A loop tyrosine, lying near a helix rich in glutamates, is the landmark of this site on interleukin-15-like isoform X1 from Anoplopoma fimbria.

Target sequence: MLRGRLSPASLYLCLVCLLGLPTQPAAKPCRTEDLLTRLNKTIINTTLQDLTSRLYTPTREDFQQKCPRSTLRCLSAEIHVLFEEWKTITVQAPGELRMKSMLEKLQLYFSEKEPMCRKCELLQEKNAEEFLKQLHEIIQMANMICSKDF

The starting design is a 91-residue minibinder: GVQQIVFDSPKRKRMMILFVPLSSNLSPELIQKLADHLESVKDLSVDEIIEKLAEFLEKNGGEIKEVEVGERVTKVQFSLKGEPLVFLIRQ

Predicted complex (target, then binder):
């Protein structure tokens, strides 16, 4: 079997077509470890206490039951809101780009159709610390799913 | 000392935040006048809020410098009496 390429998803798709294997969407590795590390560092940043944004915060049930993709999309959009405020109040703000990018890629791992998910703006609002802790818990659940799939 | 003034609009599911630098030379009275203005327009559309801010700035010695419109947040950078200020509108 082919392996060790920079684009293993492309090789997998070619092989699936040729051999008639069960189709798996272009699976990307679950990249939760770096995200969890960055979240831990973000949560302990002392300037977090200076933030006043209230953020739409999905529940664990939103992620677990039927809406993992919509949940991650909402969290990614709210991360942008949070970091816009953070950059405005201090140059010591953590970097947004890697975290947002990893959340967007993680969203693609969940290709499930989601017929009736709550819109992000209908979710409960929480302060920045509560939001980031909830995000951390949701990413931990995503990590468990990634581990089970491999 | 937080130099952040928050405006909530439950009708629009909106939060707006005015950021005033601690080093600002703006008078407290002018800051309050700006805050009262933003409170009065908080339920308008984003475009209308920006128009009303521009009108306020014209009358009070300021101007909008940049508007960055995103899906969930609009960031407005402006000056008032030569002092740089930032205003976020989130929905």
């Amino acid at each position: 079997m082919l392996r060790g390429r920079l684009s293993p998803a492309s090789l997998y798709l070619c092989l699936v077509c040729l051999l008639g294997l069960p189709t798996q969407p272009a699976a990307k590795p679950c990249r939760t470890e770096d995200l969890l590390t960055r979240l831990n560092k973000t949560i302990i940043n002392t300037t977090l206490q200076d933030l006043t944004s209230r953020l739409y915060t999905p529940t664990r049930e939103d992620f677990q039951q039927k809406c993992p993709r919509s949940t991650l999309r909402c969290l990614s959009a709210e991360i942008h809101v949070l970091f816009e405020e953070w950059k405005t109040i201090t140059v010591q703000a953590p970097g947004e780009l890697r975290m947002k990018s990893m959340l967007e890629k993680l969203q693609l791992y969940f290709s499930e159709k989601e017929p009736m998910c709550r819109k992000c703006e209908l979710l409960q609002e929480k302060n920045a610390e509560e939001f980031l802790k909830q995000l951390h818990e949701i990413i931990q659940m995503a990590n468990m799913i990634c581990s089970k799939d491999f | 000392g937080v130099q952040q003034i928050v405006f909530d609009s439950p009708k629009r599911k909106r939060m707006m935040i005015l950021f005033v630098p601690l080093s600002s030379n703006l008078s407290p009275e002018l800051i309050q006048k700006l805050a009262d203005h933003l409170e009065s327009v908080k339920d308008l559309s984003v475009d209308e809020i920006i128009e009303k801010l521009a009108e306020f700035l014209e009358k009070n010695g300021g101007e909008i410098k940049e508007v960055e419109v995103g899906e969930r947040v609009t960031k407005v950078q402006f000056s008032l009496k030569g002092e740089p200020l930032v205003f976020l509108i989130r929905q």

Every structure here is modeled, and every verdict on binding is a prediction from the modeled interface rather than a measurement. All mutations are in the binder, and each trial is compared with the template, the best design so far.

### Trial 1: position 90

With p.Arg90Tyr, predicted binding is reduced. On strand 5, Arg90 forms a salt bridge with target Glu78, hydrogen-bonds to Tyr56 and the Arg54 backbone, and rests against Tyr56 and Val81. The variant has no reliable placement, but tyrosine's lack of positive charge is a likely cause.

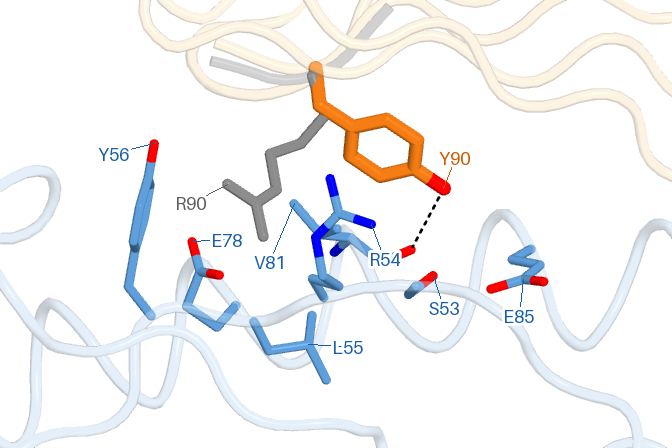
The mutation p.Arg90Tyr, old side chain gray and new orange, with target residues including Tyr56, Glu78 and Val81 in blue. Throughout, dashed lines are the polar contacts of just the one model drawn; some don't hold up in repeat predictions, and the text doesn't count them.

### Trial 2: position 2

The p.Val2Met variant ranks better and becomes the template. Valine on strand 1 has no lasting contact, whereas methionine reaches target Thr88 and Ile89, probably thanks to its longer nonpolar side chain. Binder Val73 also settles against target Val81.

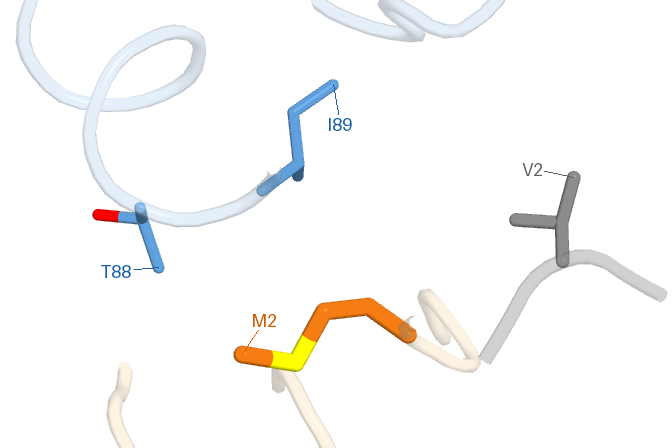
Target Thr88 and Ile89 beside p.Val2Met, with the old binder superimposed on the new pose.

### Trial 3: positions 30, 66 and 77

Together, p.Leu30Glu, p.Glu66Gln and p.Gln77Tyr improve predicted binding, and all three are kept. None of these positions (helix 1, strand 3 and strand 4) steadily touches the target before or after.

Elsewhere, binder Lys75 gains packing against target Glu84 and a hydrogen bond to Thr88, and no longer sits near the like-charged Lys87. Binder Met15 and Arg90 lose contacts with target Arg54 and Glu125, respectively. The benefit appears indirect and cannot be assigned to one mutation.

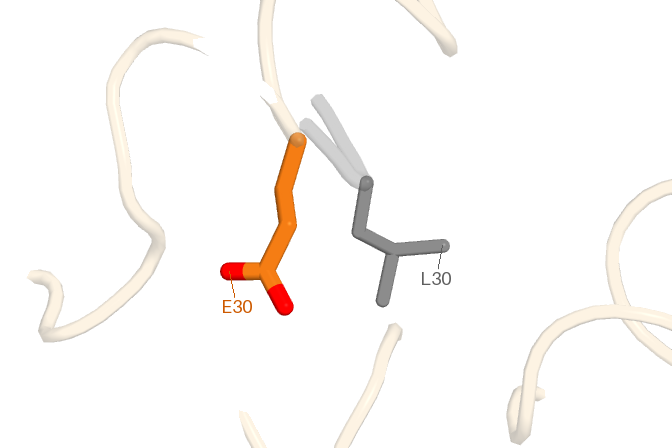
The mutation p.Leu30Glu, with no target residue near enough to draw.

### Trial 4: positions 2, 71 and 75

Combining p.Met2Arg, p.Glu71Leu and p.Lys75Arg makes predicted affinity much lower. In the template, Met2 touches target Ile89, Lys75 on strand 4 engages target Glu84 and Thr88, and loop residue Glu71 has no steady partner. The variant cannot be placed confidently. Charge beside the nonpolar Ile89 may hurt, as may the bulkier arginine at 75.

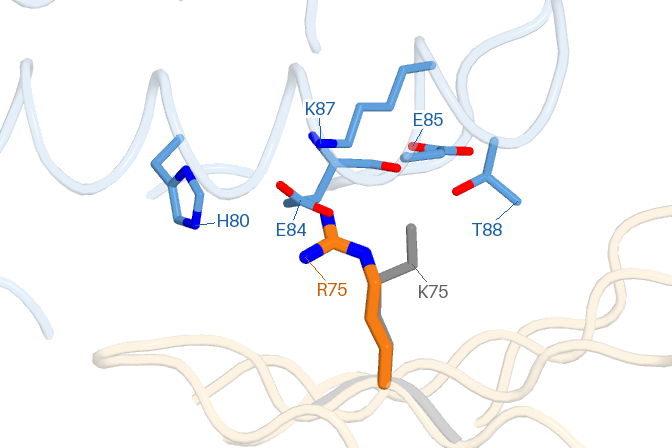
The mutation p.Lys75Arg, overlaid on the earlier pose near target Glu84, Lys87 and Thr88.

### Trial 5: position 88

The p.Leu88Gly design ranks far worse. Leucine on strand 5 lies against target Glu84 and Glu85, whose side chains have nonpolar stems. Glycine removes that packing surface and may loosen the strand, though no dependable pose confirms this.

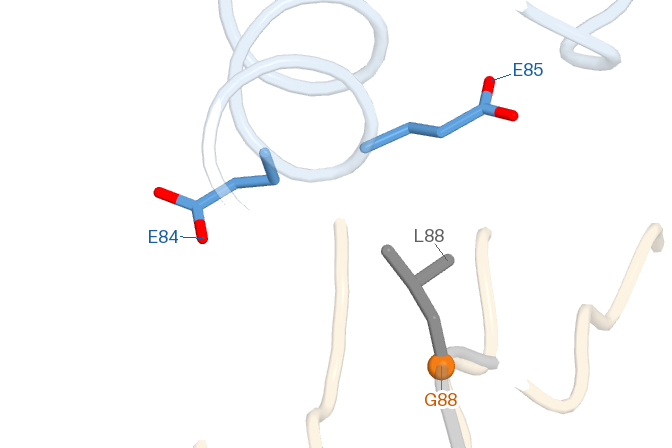
The mutation p.Leu88Gly, overlaid on the earlier pose with target Glu84 and Glu85.

### Trial 6: position 8

Predicted binding is sharply reduced by p.Asp8Pro. Asp8 on strand 1 forms a salt bridge with target Arg54, while the variant's docking is uncertain. Proline lacks both the charge and a backbone NH for strand pairing, and either loss could matter.

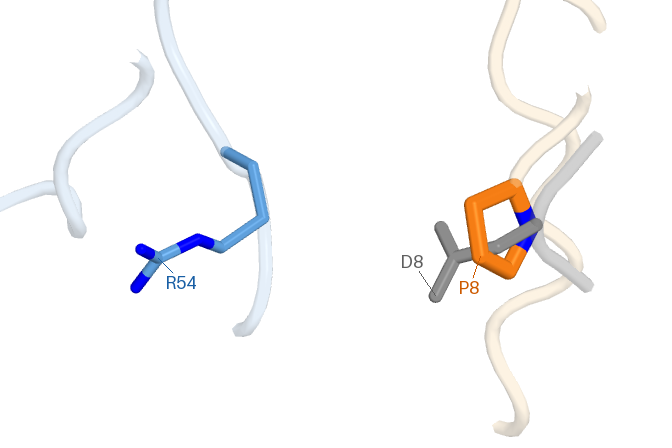
The mutation p.Asp8Pro with target Arg54.

### Trial 7: position 8

With p.Asp8Ala, the design greatly underperforms in silico. Alanine loses the bridge to target Arg54 and finds no replacement, although binder Gln4 gains a hydrogen bond to target Thr52. Since strands tolerate alanine more readily than proline, the missing charge is a plausible explanation for both results.

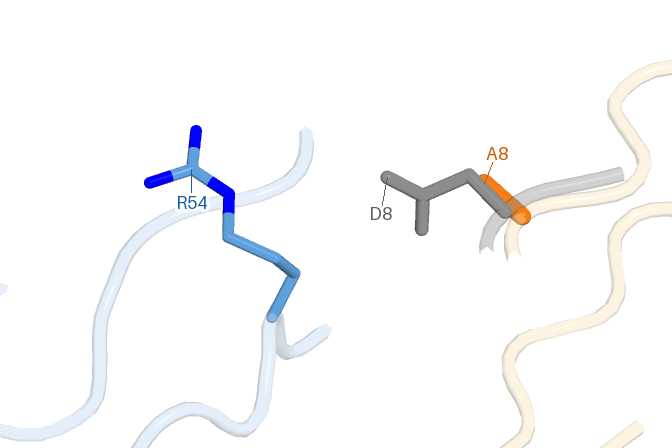
The mutation p.Asp8Ala with target Arg54.

### Trial 8: positions 71, 73 and 91

The set p.Glu71Asn, p.Val73Thr and p.Gln91Ile ranks far worse. Of the original residues, only Val73 on strand 4 has a steady partner, target Val81; the other two sit in loops. Threonine would bring a hydroxyl into that nonpolar contact, but three mutations and an unresolved pose leave the cause open.

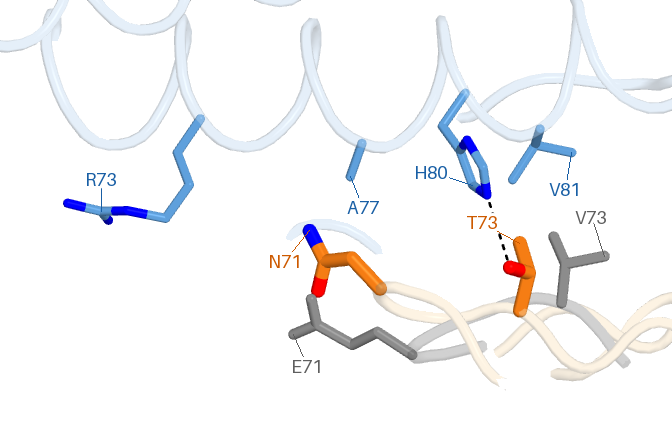
The mutations p.Val73Thr and p.Glu71Asn with target Ala77, His80 and Val81.

### Trial 9: positions 2, 8 and 15

After p.Met2Lys, p.Asp8Asn and p.Met15Ile, predicted affinity is far lower. The original residues contact target Ile89, Arg54 and Ser53, respectively, and no trustworthy pose emerges for their replacements. Neutralizing Asp8 fits the earlier losses there, though the other mutations may contribute.

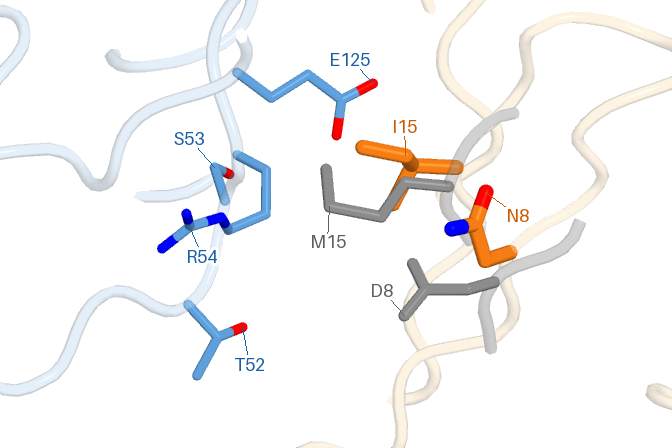
The mutations p.Met15Ile and p.Asp8Asn with target Thr52, Ser53, Arg54 and Glu125.

### Trial 10: positions 13, 19 and 88

A design carrying p.Lys13Arg, p.Phe19His and p.Leu88Ile underperforms heavily in silico. On strand 2, Lys13 only grazes target Tyr56 and Glu121, but Phe19 covers target Glu85, Thr88 and Ile89. Binder Leu88 meets the same helix. A more polar ring and a reshaped aliphatic side chain could spoil this patch, although the new contacts cannot be modeled reliably.

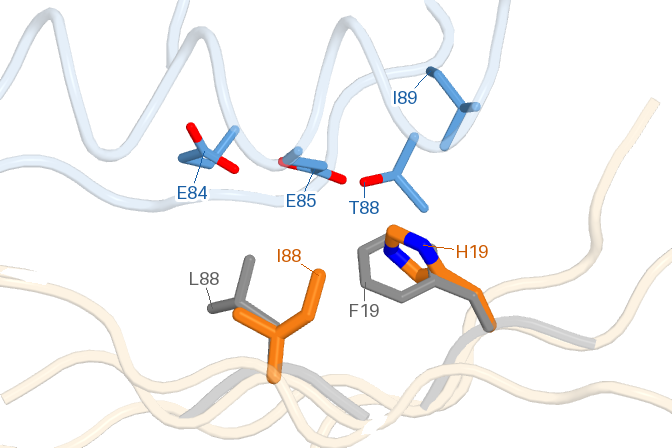
The mutations p.Phe19His and p.Leu88Ile, overlaid on the earlier pose with target Glu84, Glu85, Thr88 and Ile89.

### Trial 11: positions 2, 8 and 70

With p.Met2Val, p.Asp8Glu and p.Gly70Asp, predicted binding is reduced. Val2 still touches target Ile89, but Glu8 only brushes target Arg54, suggesting that length matters there as well as charge. Asp70 adds packing and a hydrogen bond with target His80. Binder Val73 also reaches His80, and Arg90 gains bonds to target Tyr56 and Glu125, yet these additions apparently do not compensate.

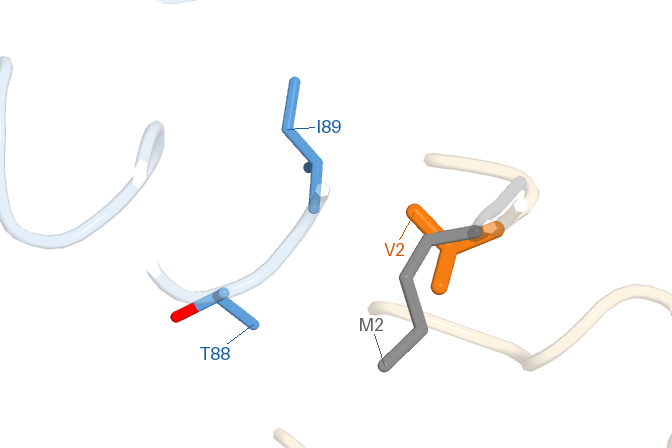
The mutation p.Met2Val with target Thr88 and Ile89.

### Trial 12: position 70

For p.Gly70Lys, predicted affinity is higher, making this the new template. Where glycine on strand 3 has no steady contact, lysine leans on target His80 and forms a backbone hydrogen bond with it. Binder Glu71 and Val73 also close around His80, and Glu71 pairs with target Lys100, while binder Arg72 leaves target Ala77. The gain probably reflects better seating of this whole segment.

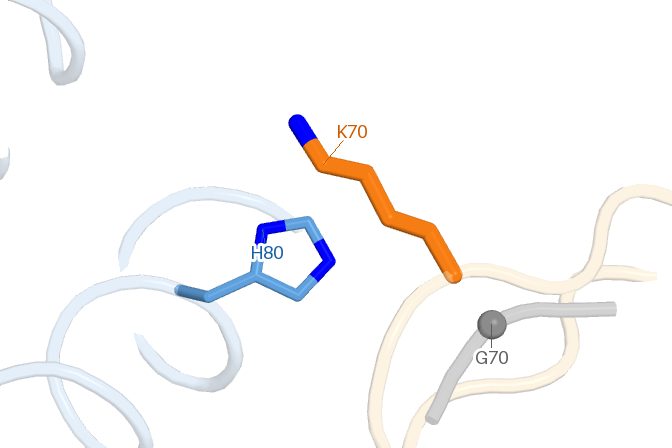
The mutation p.Gly70Lys with target His80.

### Trial 13: position 71

The p.Glu71Gly variant ranks far worse. Both the packing against target His80 and the salt bridge to Lys100 disappear, and binder Lys70 now sits near the like-charged target Lys87. The glutamate seems to anchor this loop.

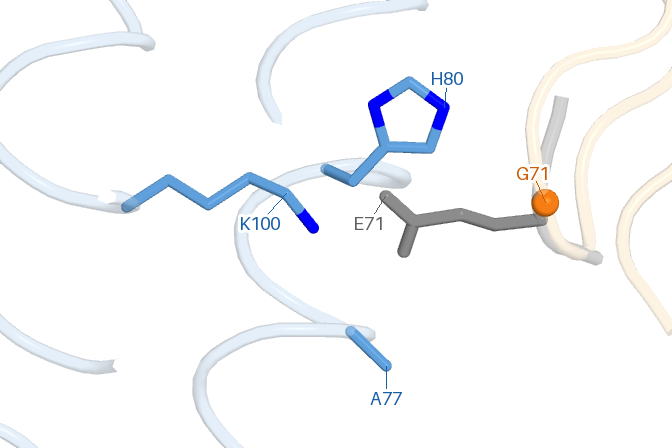
The mutation p.Glu71Gly with target Ala77, His80 and Lys100.

### Trial 14: position 71

With p.Glu71His, predicted binding is greatly reduced. Histidine still touches target His80, and it packs against and hydrogen-bonds to Lys100, but the salt bridge is gone. Elsewhere, binder Met2 gains packing while Val6 and Lys75 lose some. Taken with the glycine result, this suggests that position 71 needs negative charge.

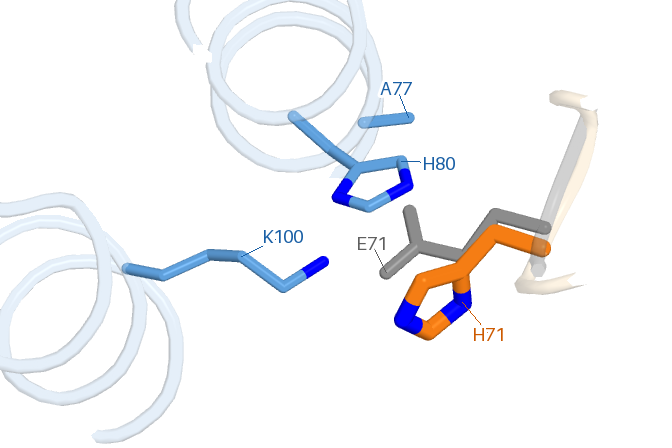
The mutation p.Glu71His with target Ala77, His80 and Lys100.

### Trial 15: position 88

On its own, p.Leu88Ile underperforms by a wide margin in silico. Leucine rests on target Glu84, whereas the variant finds no convincing pose. Isoleucine is the same size but branches nearer the backbone, so both this and the glycine result point to a need for leucine's shape.

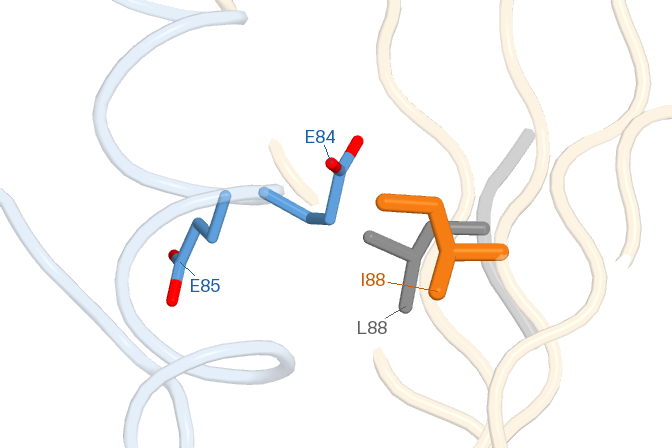
The mutation p.Leu88Ile with target Glu84 and Glu85.

### Trial 16: position 90

On the current template, p.Arg90Tyr gives much lower predicted affinity. Tyrosine keeps contact with target Val81 and hydrogen-bonds to Ser53, but loses the salt bridges to Glu78 and Glu125 and the contacts with Arg54 and Tyr56. Binder Arg72 picks up the hydrogen bond to the Arg54 backbone, while Met2 and Gln4 lose contacts. As in trial 1, lost charge is the likely problem.

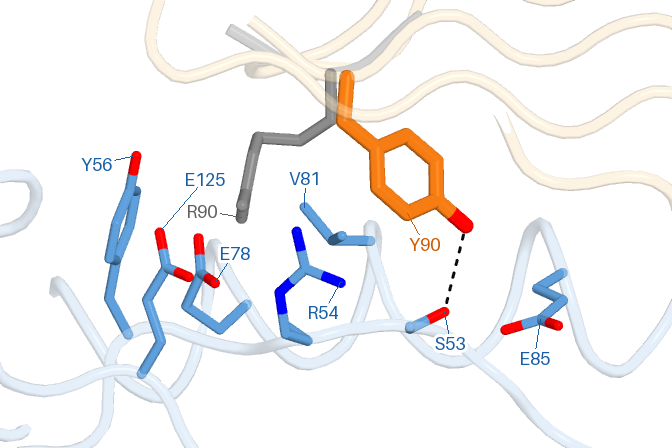
The mutation p.Arg90Tyr with target Ser53, Glu78, Val81 and Glu125.

### Trial 17: position 4

The p.Gln4Lys design ranks far worse. On strand 1, both residues touch target Thr52 and hydrogen-bond to the Asp50 backbone. Lysine adds a hydrogen bond to Thr52 and trades the one to target Glu85 for a salt bridge. It loses target Ile89, however, and binder Lys75 stops packing against target Glu84. These mixed changes do not explain so large a drop.

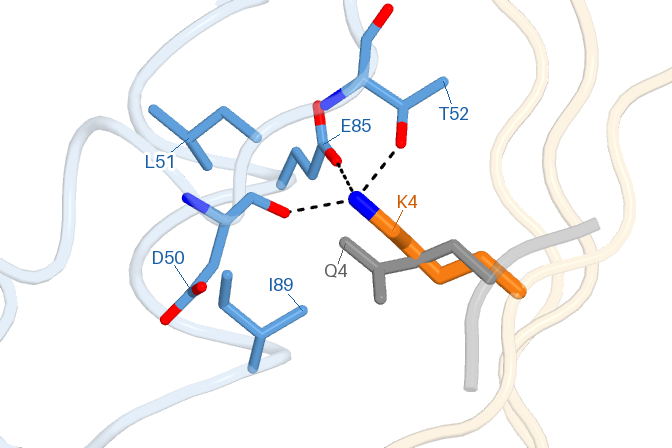
The mutation p.Gln4Lys with target Asp50, Thr52, Glu85 and Ile89.

### What the predictions favor

The best design comes from trial 12 and carries p.Val2Met, p.Leu30Glu, p.Glu66Gln, p.Gly70Lys and p.Gln77Tyr. It ranks far better than the start, with a confidently predicted interface.

Final sequence: GMQQIVFDSPKRKRMMILFVPLSSNLSPEEIQKLADHLESVKDLSVDEIIEKLAEFLEKNGGEIKQVEVKERVTKVYFSLKGEPLVFLIRQ

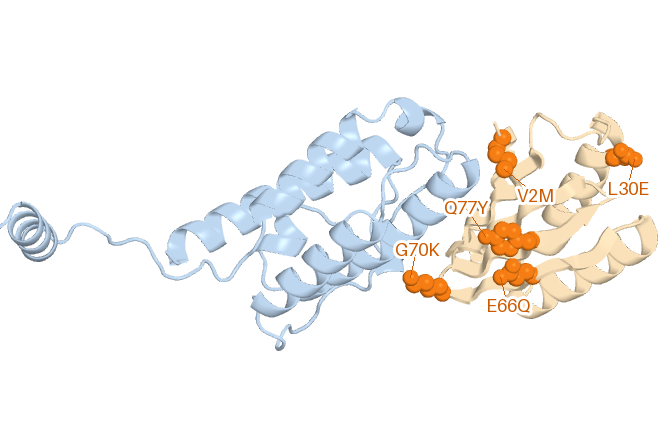
The final complex, target pale blue and binder pale orange, with side chains that differ from the start as orange spheres.

The predictions favor a sheet that lays nonpolar side chains along the target helix from Val81 to Ile89: binder Met2, Phe19, Val73 and Leu88. Binder Lys70 extends this surface to target His80, and glutamine is preferred over lysine at position 4.

Complementary charges surround that packing. Binder Arg90 meets target Glu78 and Glu125, binder Lys75 meets target Glu84, and binder Glu71 meets target Lys100. Binder Asp8 is also worth keeping, although its bridge to target Arg54 is not a steady contact in the final model.

The models argue against removing the charges at binder positions 8, 71 and 90, and against shrinking or reshaping Leu88, even to isoleucine.